A glutamate on a helix of the target, a nucleotidyltransferase domain-containing protein from Actinomycetota, met the starting nanobody through charge, hydrogen bonding and aromatic packing at once. All structures and binding outcomes described here were computed, and none came from measurement.

Target sequence: MVLTTAVNRRELQRYLARVGDRWPIDIAVLGGARVADEQGAPPQRERGPEFIVILVSSSFEGMPWLERVYHAGSLWDGLEMGAPADVHCYTPSEFERKRVTLPRVSQAVEHGIDLLAEAPA

Starting nanobody: QLQLVESGGGLVQPGGSLRLSCEASGFISGIVRSYWYRQAPGKQRELVAFITRGGTIDYADSVKGRFTISRDNAKNTVYLQMNSLRPEDTAIYYCAKLYRRGYKLKIYWGKGTPVTVSS

Predicted starting complex, target first:
Amino acid sequence: MVLTTAVNRRELQRYLARVGDRWPIDIAVLGGARVADEQGAPPQRERGPEFIVILVSSSFEGMPWLERVYHAGSLWDGLEMGAPADVHCYTPSEFERKRVTLPRVSQAVEHGIDLLAEAPA
Amino acid sequence: QLQLVESGGGLVQPGGSLRLSCEASGFISGIVRSYWYRQAPGKQRELVAFITRGGTIDYADSVKGRFTISRDNAKNTVYLQMNSLRPEDTAIYYCAKLYRRGYKLKIYWGKGTPVTVSS
Repeated sequence: MVLTTAVNRRELQRYLARVGDRWPIDIAVLGGARVADEQGAPPQRERGPEFIVILVSSSFEGMPWLERVYHAGSLWDGLEMGAPADVHCYTPSEFERKRVTLPRVSQAVEHGIDLLAEAPA
Repeated sequence: QLQLVESGGGLVQPGGSLRLSCEASGFISGIVRSYWYRQAPGKQRELVAFITRGGTIDYADSVKGRFTISRDNAKNTVYLQMNSLRPEDTAIYYCAKLYRRGYKLKIYWGKGTPVTVSS
């Protein structure tokens, strides 16, 4: 039971690399219940997705939302991570609105892991 | 520690112009995004404009075509040029930065600079 609750940081870096090969990424954040558990945070009133991924790129301009999520979501390895991810892909302008209007996004930004800070050296 | 100092606010007549400045000092290498926010009396603080590290810019609809955000990286300063000012632009204007430190992103705020647009 215990081993599947750890966040696989090496796979996160591989995911970020696959995403970065397609789009230049301005902001990348990982949140969700699994990340909150790892940080010892009290759970919200209901658990929500195990992983929430927020990707921000100006390259999403003009791209339909479902196309963004399909391609970015298909790069996520749920077997290696231990759960699927709720993937959010925003332009910079969309991100500025969503981080204040959507609680799951605001919590991921406030409490999640900044994936660009963990980029390989 | 990141420090932000706004200047350039004041009293101006409708149709006038002001230029706000926000100078950043301290640990500035972590700045990801720069913002101008404003807060009118009795209202919530609202985003006016932003500029990303890569140079992407956007504005609130209410100020598009009248306000321009720009920056001077050599001076670590971000500007807001405000033209065709209206009484509804009266507010305290805040510089803010989205700042990467450690493995977290946080928003840091300046003290604000008041702008009054009145006859």

Numbering runs sequentially along each chain rather than by an antibody scheme. That glutamate, target Glu96, lay against the binder's CDR1 and CDR2 loops, while CDR3 ran beside target Asp114. Each candidate made substitutions in the working design, the best nanobody up to that point.

The first candidate changed Arg33 to Ser in CDR1 and Phe50 to Ile in CDR2. The arginine had formed salt bridges with target Asp26 and Glu96, and the phenylalanine had rested on target Pro92, Ser93 and Glu96. The predicted affinity fell far below that of the working design, and no reliable complex emerged. Losing a charge and a broad ring together probably left the target helix poorly held.

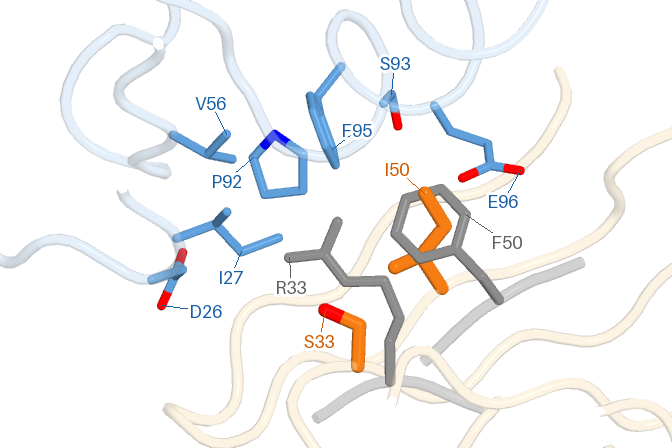
Arg33 to Ser and Phe50 to Ile near target Asp26, Pro92 and Glu96, with old side chains gray, new ones orange and target residues blue. Here and below, any dashes link polar atoms that lie close in one sampled model; the text follows the consensus of the predictions, so the two can differ.

The next candidate combined Phe50 to Val with Arg100 to His. Phe50 had covered the helix at target Pro92, while Arg100, in CDR3, had paired with target Asp114 and touched Ala117. The substitutions appeared highly detrimental to predicted binding. The nanobody could not be placed with confidence, perhaps because valine covers less surface and a mostly neutral histidine replaces a salt bridge poorly.

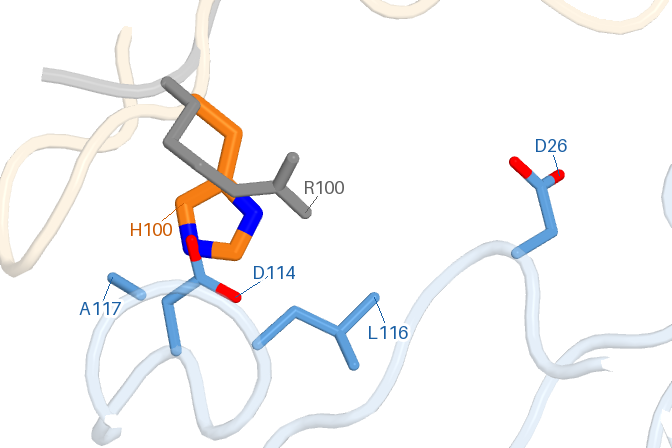
Arg100 to His, overlaid on the working design's pose, near target Asp114 and Ala117.

Tyr35 to Val in CDR1 came with Gly102 to Ala in CDR3. The tyrosine had hydrogen-bonded to target Glu96 and Arg99, whereas the glycine only grazed target Ala117. The prediction: a worse binder. Val35, short and without a hydroxyl, scarcely reached the tyrosine's partners, and Ala102 made no lasting contact. Framework Tyr37 gained hydrogen bonds to target Glu96, but binder Val32, Thr56 and Asp58 lost packing, suggesting an adjustment that failed to compensate.

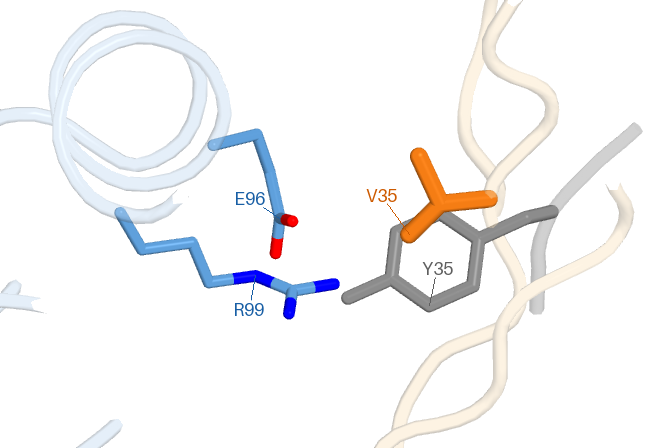
Tyr35 to Val beside target Glu96 and Arg99.

Another candidate changed Asp58 to Gln in CDR2 and Ile107 to Leu in CDR3. The aspartate had hydrogen-bonded to target Ser93, and the isoleucine had brushed target Arg99. Computed affinity trailed that of the working design by a wide margin, with no dependable binding geometry. The longer glutamine may have been poorly spaced for the serine, although the leucine could also have contributed.

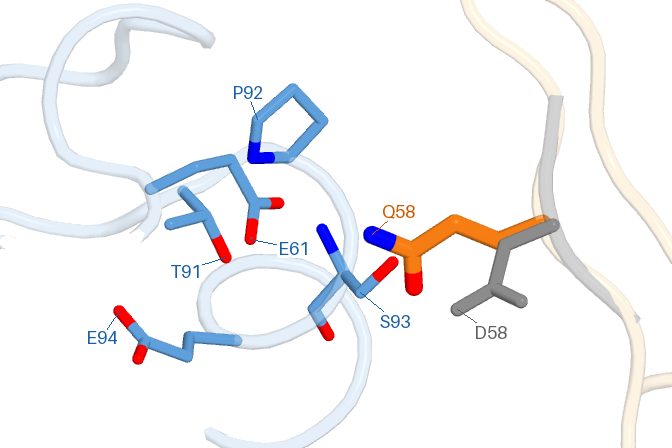
Asp58 to Gln, overlaid on the working design's pose, near target Pro92 and Ser93.

Val32 to Thr in CDR1 was paired with Tyr103 to Lys in CDR3. The valine had touched target Ile27; the tyrosine had lain against target Ala117 and Glu118 and shared a backbone hydrogen bond with Asp114. The pair appeared detrimental to modelled binding. Lys103 kept that bond and gained a salt bridge to target Glu118, but Thr32 had no steady partner. Giving up a nonpolar contact may have cost more than the new charge pair returned.

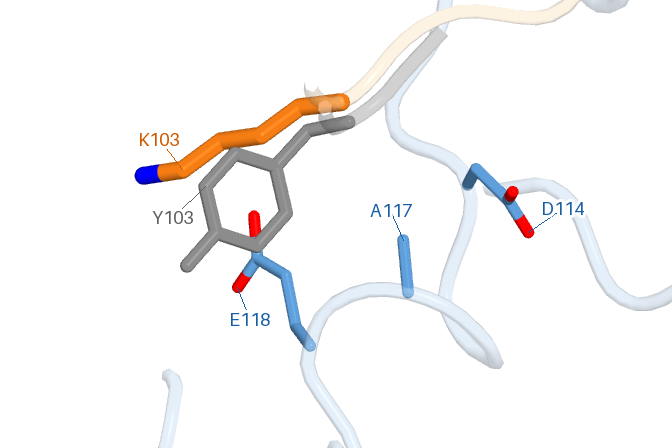
Tyr103 to Lys beside target Asp114, Ala117 and Glu118.

The following candidate changed Tyr103 to Arg and Lys104 to Arg. The tyrosine had met target Ala117 and Glu118, and the lysine had bonded to the backbone of target His111 and Gly112. The expected result: about the same binding, so the working design stayed. Arg103 retained the backbone bond and reached target Pro120, though near the like charge of target Arg9, while Arg104 leaned on target His111. Main-chain bonding plausibly explained the tolerance at position 103.

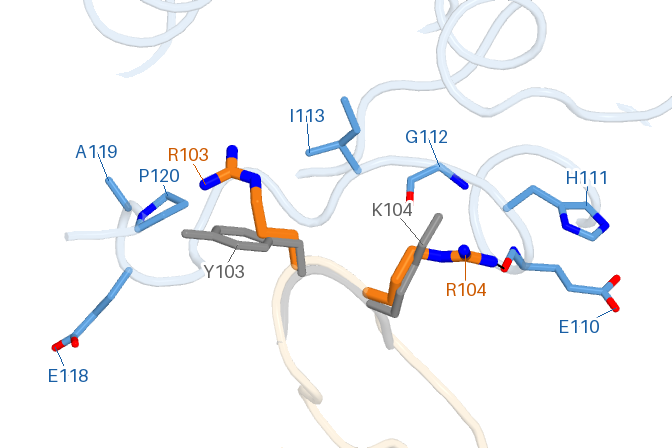
Tyr103 to Arg and Lys104 to Arg near target His111, Glu118 and Pro120.

Leu98 to Ala and Arg100 to Thr both fell in CDR3. The leucine had lightly touched target Ile27, and the arginine had formed the salt bridge to target Asp114. The affinity predicted for this pair lagged far behind the working design's. No convincing complex formed, possibly because threonine lacks arginine's reach and charge, though the smaller alanine may also have loosened the loop.

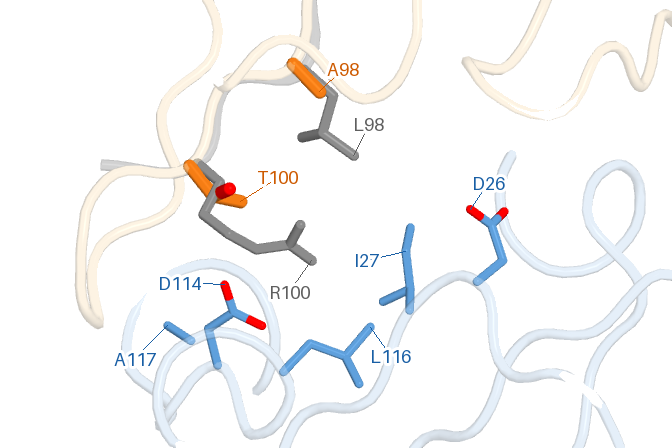
Leu98 to Ala and Arg100 to Thr, overlaid on the working design's pose, near target Ile27 and Asp114.

Arg100 to Asn was then joined with Ile107 to Tyr, replacing the partner of target Asp114 and a marginal neighbor of target Arg99. These substitutions appeared severely harmful to computed binding, and the nanobody's position became uncertain. Asparagine can donate hydrogen bonds but cannot complement an acid's charge, which offered a likely reason. The effect of the bulky tyrosine could not be separated.

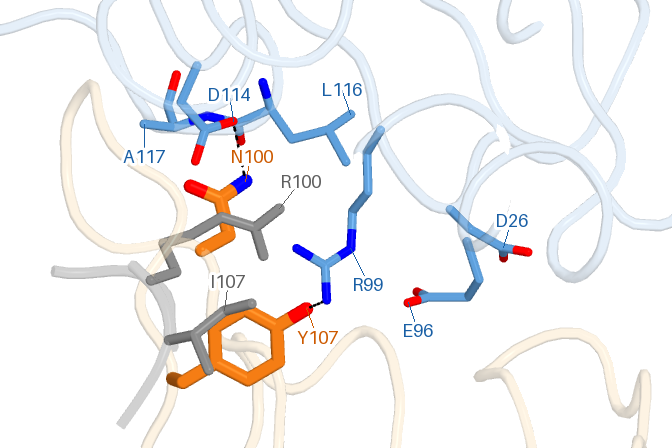
Arg100 to Asn and Ile107 to Tyr near target Arg99 and Asp114.

The next candidate changed Tyr103 to Gly and Ile107 to Gln. The tyrosine ring had rested on target Ala117 and Glu118, and the isoleucine had hardly reached target Arg99. The prediction: a better binder, which became the working design. Gly103 preserved the backbone bond to target Asp114. Gln107 hydrogen-bonded to target Arg99, while binder Tyr37 lost its own bond there. An amide probably suited that arginine better than a hydrocarbon did, but either substitution could have supplied the gain.

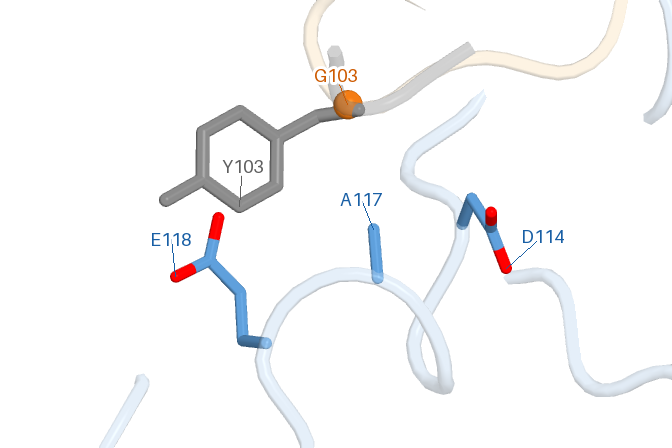
Tyr103 to Gly beside target Asp114, Ala117 and Glu118.

On this background, Gly103 to Met accompanied Lys104 to Ala. The glycine had bonded to the main chain of target Asp114, and the lysine to that of target His111. Modelled affinity dropped far below the working design's, and no trustworthy arrangement was found. Since position 103 had accommodated long side chains before, loss of the lysine's contacts was a plausible cause.

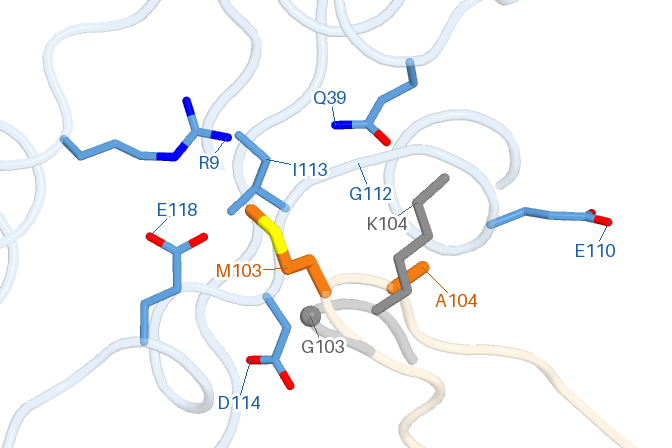
Gly103 to Met and Lys104 to Ala near target Gly112, Ile113 and Asp114.

Arg33 to Lys came with Leu98 to Asp. The arginine had bridged target Asp26 and Glu96 and touched Ile27, while the leucine had skimmed target Ile27, Phe95 and Arg99. The combination appeared strongly detrimental to predicted binding, leaving no reliable contacts to inspect. Lysine kept the charge but may have missed the hydrogen-bond geometry, and an aspartate near nonpolar groups would be costly to strip of water.

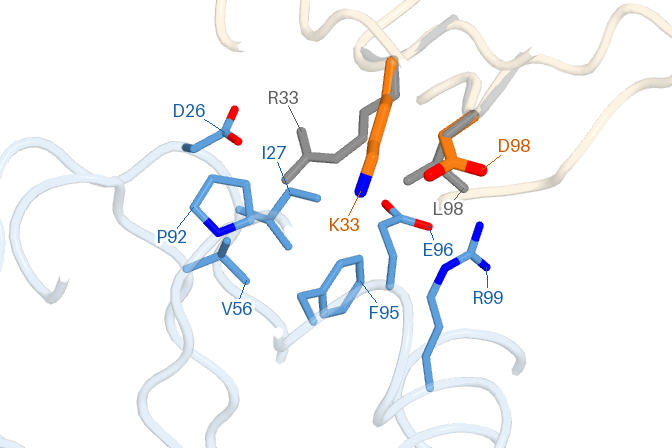
Arg33 to Lys and Leu98 to Asp, overlaid on the working design's pose, near target Asp26, Ile27, Phe95 and Glu96.

Another candidate changed Tyr35 to His and Asp58 to Leu. The tyrosine had hydrogen-bonded to target Glu96 and Arg99, and the aspartate to target Ser93. The computed verdict: a much worse binder. The nanobody adopted a different orientation, with Leu58 against target Val109 and His35 lacking any persistent contact. The original polar bonds had probably helped align it on the helix.

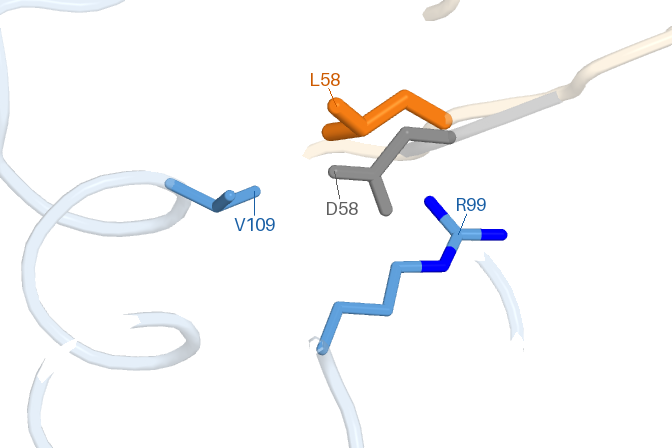
Asp58 to Leu near target Arg99 and Val109, with the working design overlaid on the candidate's pose.

Arg100 to Met and Leu105 to Val altered CDR3 side chains that both lay against target Asp114, the arginine also reaching target Leu116 and Ala117. The expected affinity trailed the working design's greatly, and the complex was poorly defined. Methionine offers much of arginine's length without its charge, so length alone seemed insufficient, although shortening Leu105 may have mattered too.

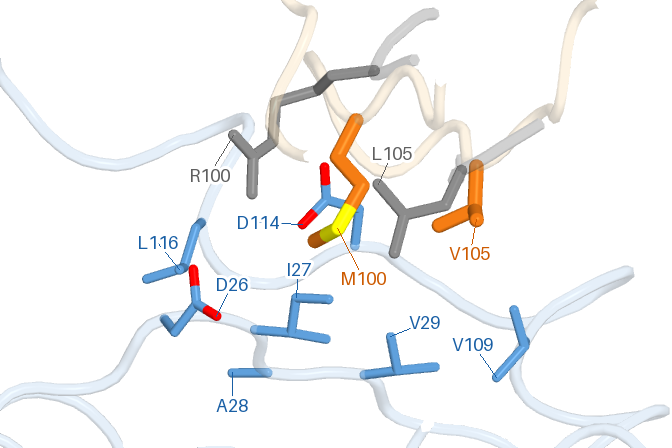
Arg100 to Met and Leu105 to Val, overlaid on the working design's pose, near target Ile27, Val29 and Asp114.

Gly30 to Asn in CDR1 was combined with Thr56 to Phe in CDR2. The glycine had made no stable contact, and the threonine had touched target Pro92. The substitutions appeared beneficial to predicted binding, and both were carried forward. Phe56 spread across target Ser58 and Pro92, while Asn30 stayed unengaged and binder Arg100 lost contact with target Ala117. Aromatic rings stack well on proline, making the phenylalanine a likely, though unproven, contributor.

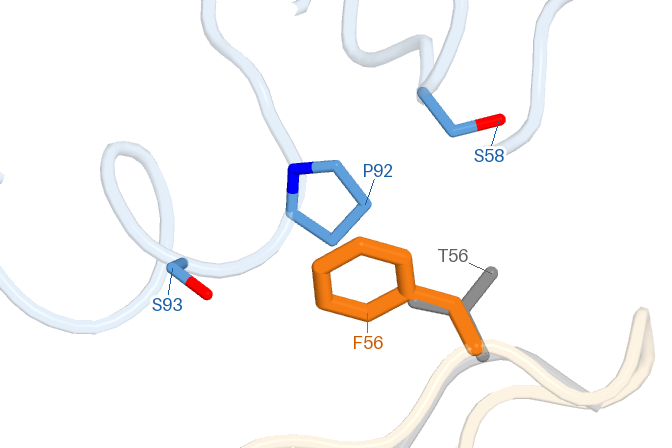
Thr56 to Phe beside target Ser58, Pro92 and Ser93.

The following candidate changed Tyr35 to Trp and Phe50 to Pro. Both original rings had pressed on target Glu96, with the tyrosine also bonding to it and to target Arg99. The modelled outcome: a far poorer binder, without a credible docked position. Tryptophan lacks the hydroxyl and needs more room, while proline may have distorted the binder's strand as well as removing aromatic surface.

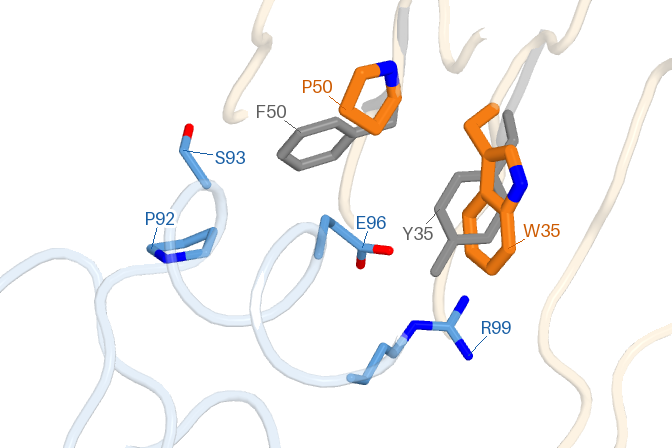
Tyr35 to Trp and Phe50 to Pro, overlaid on the working design's pose, near target Pro92, Glu96 and Arg99.

Arg33 to Val was paired with Tyr35 to Lys. The old side chains had shared target Glu96, and had reached target Asp26 and Arg99 respectively. Predicted affinity fell far short of the working design's, and no clear binding mode remained. Valine cannot hydrogen-bond to the acids through its side chain, and the lysine may have been repelled by target Arg99.

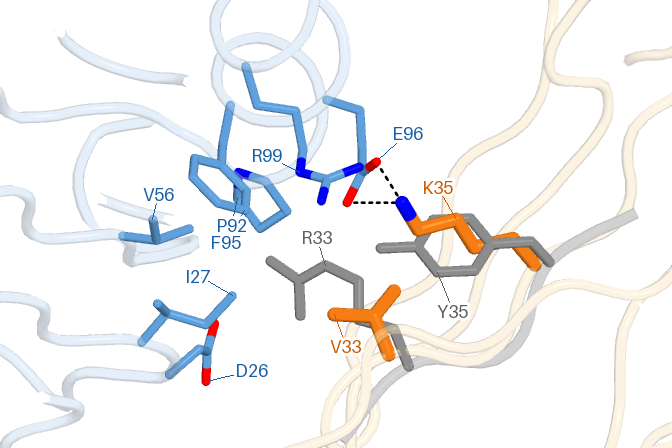
Arg33 to Val and Tyr35 to Lys near target Asp26, Glu96 and Arg99.

Ile28 to Thr came with Arg33 to His, both in CDR1. The isoleucine had no regular partner, whereas the arginine had formed salt bridges with target Asp26 and Glu96 and lain on Ile27. The pair appeared favorable to computed binding and was retained. His33 hydrogen-bonded to both acids and fitted against target Ile27 and Phe95, and binder Arg100 gained a bond to the backbone of target Asp26. A compact polar ring seemed to suit this partly nonpolar site. Thr28 stayed unengaged, so contacts did not explain any share it had.

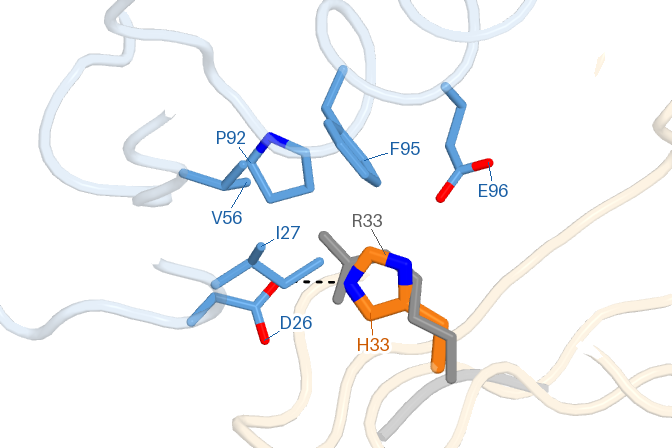
Arg33 to His among target Asp26, Ile27, Phe95 and Glu96.

This candidate was the best overall, with predicted binding far better than at the start. It carried Ile28 to Thr, Gly30 to Asn, Arg33 to His, Thr56 to Phe, Tyr103 to Gly and Ile107 to Gln, and its interface was modelled with confidence.

Final nanobody: QLQLVESGGGLVQPGGSLRLSCEASGFTSNIVHSYWYRQAPGKQRELVAFITRGGFIDYADSVKGRFTISRDNAKNTVYLQMNSLRPEDTAIYYCAKLYRRGGKLKQYWGKGTPVTVSS

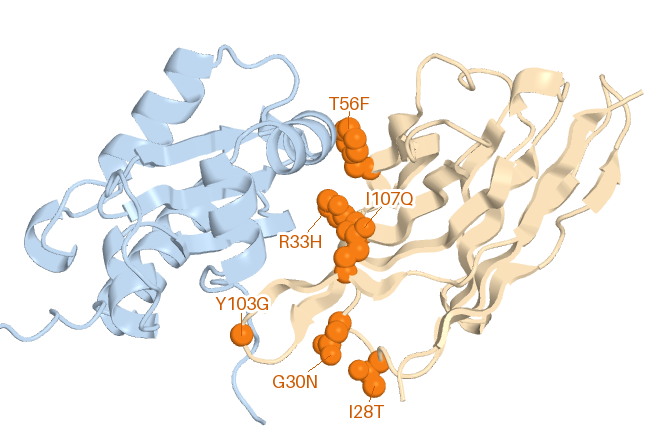
The whole final complex, with the target pale blue, the binder pale orange and side chains that differ from the start as orange spheres.

Around target Glu96, the predictions favored rings that combined packing with hydrogen bonding: histidine at binder position 33, between the acids, and tyrosine at 35, reaching target Arg99. They favored aromatic surface at binder positions 50 and 56 over target Pro92, with hydrogen-bond acceptors at 58 and 107 for target Ser93 and Arg99. Around target Asp114, they favored arginine at binder position 100, a main-chain bond at 103, where glycine sufficed, and a long basic residue at 104. Nonpolar Val32 and Leu105 of the binder covered target Ile27.

Because substitutions came in pairs, the warnings for single positions remained inferences. The predictions disfavored every candidate that replaced binder Tyr35, Phe50, Asp58, Leu98 or Arg100, and those with serine, valine or lysine at 33. Keeping or adding a charge was no guarantee, and the preferred designs extended their packing while preserving polar bonds to target Asp26, Glu96 and Asp114.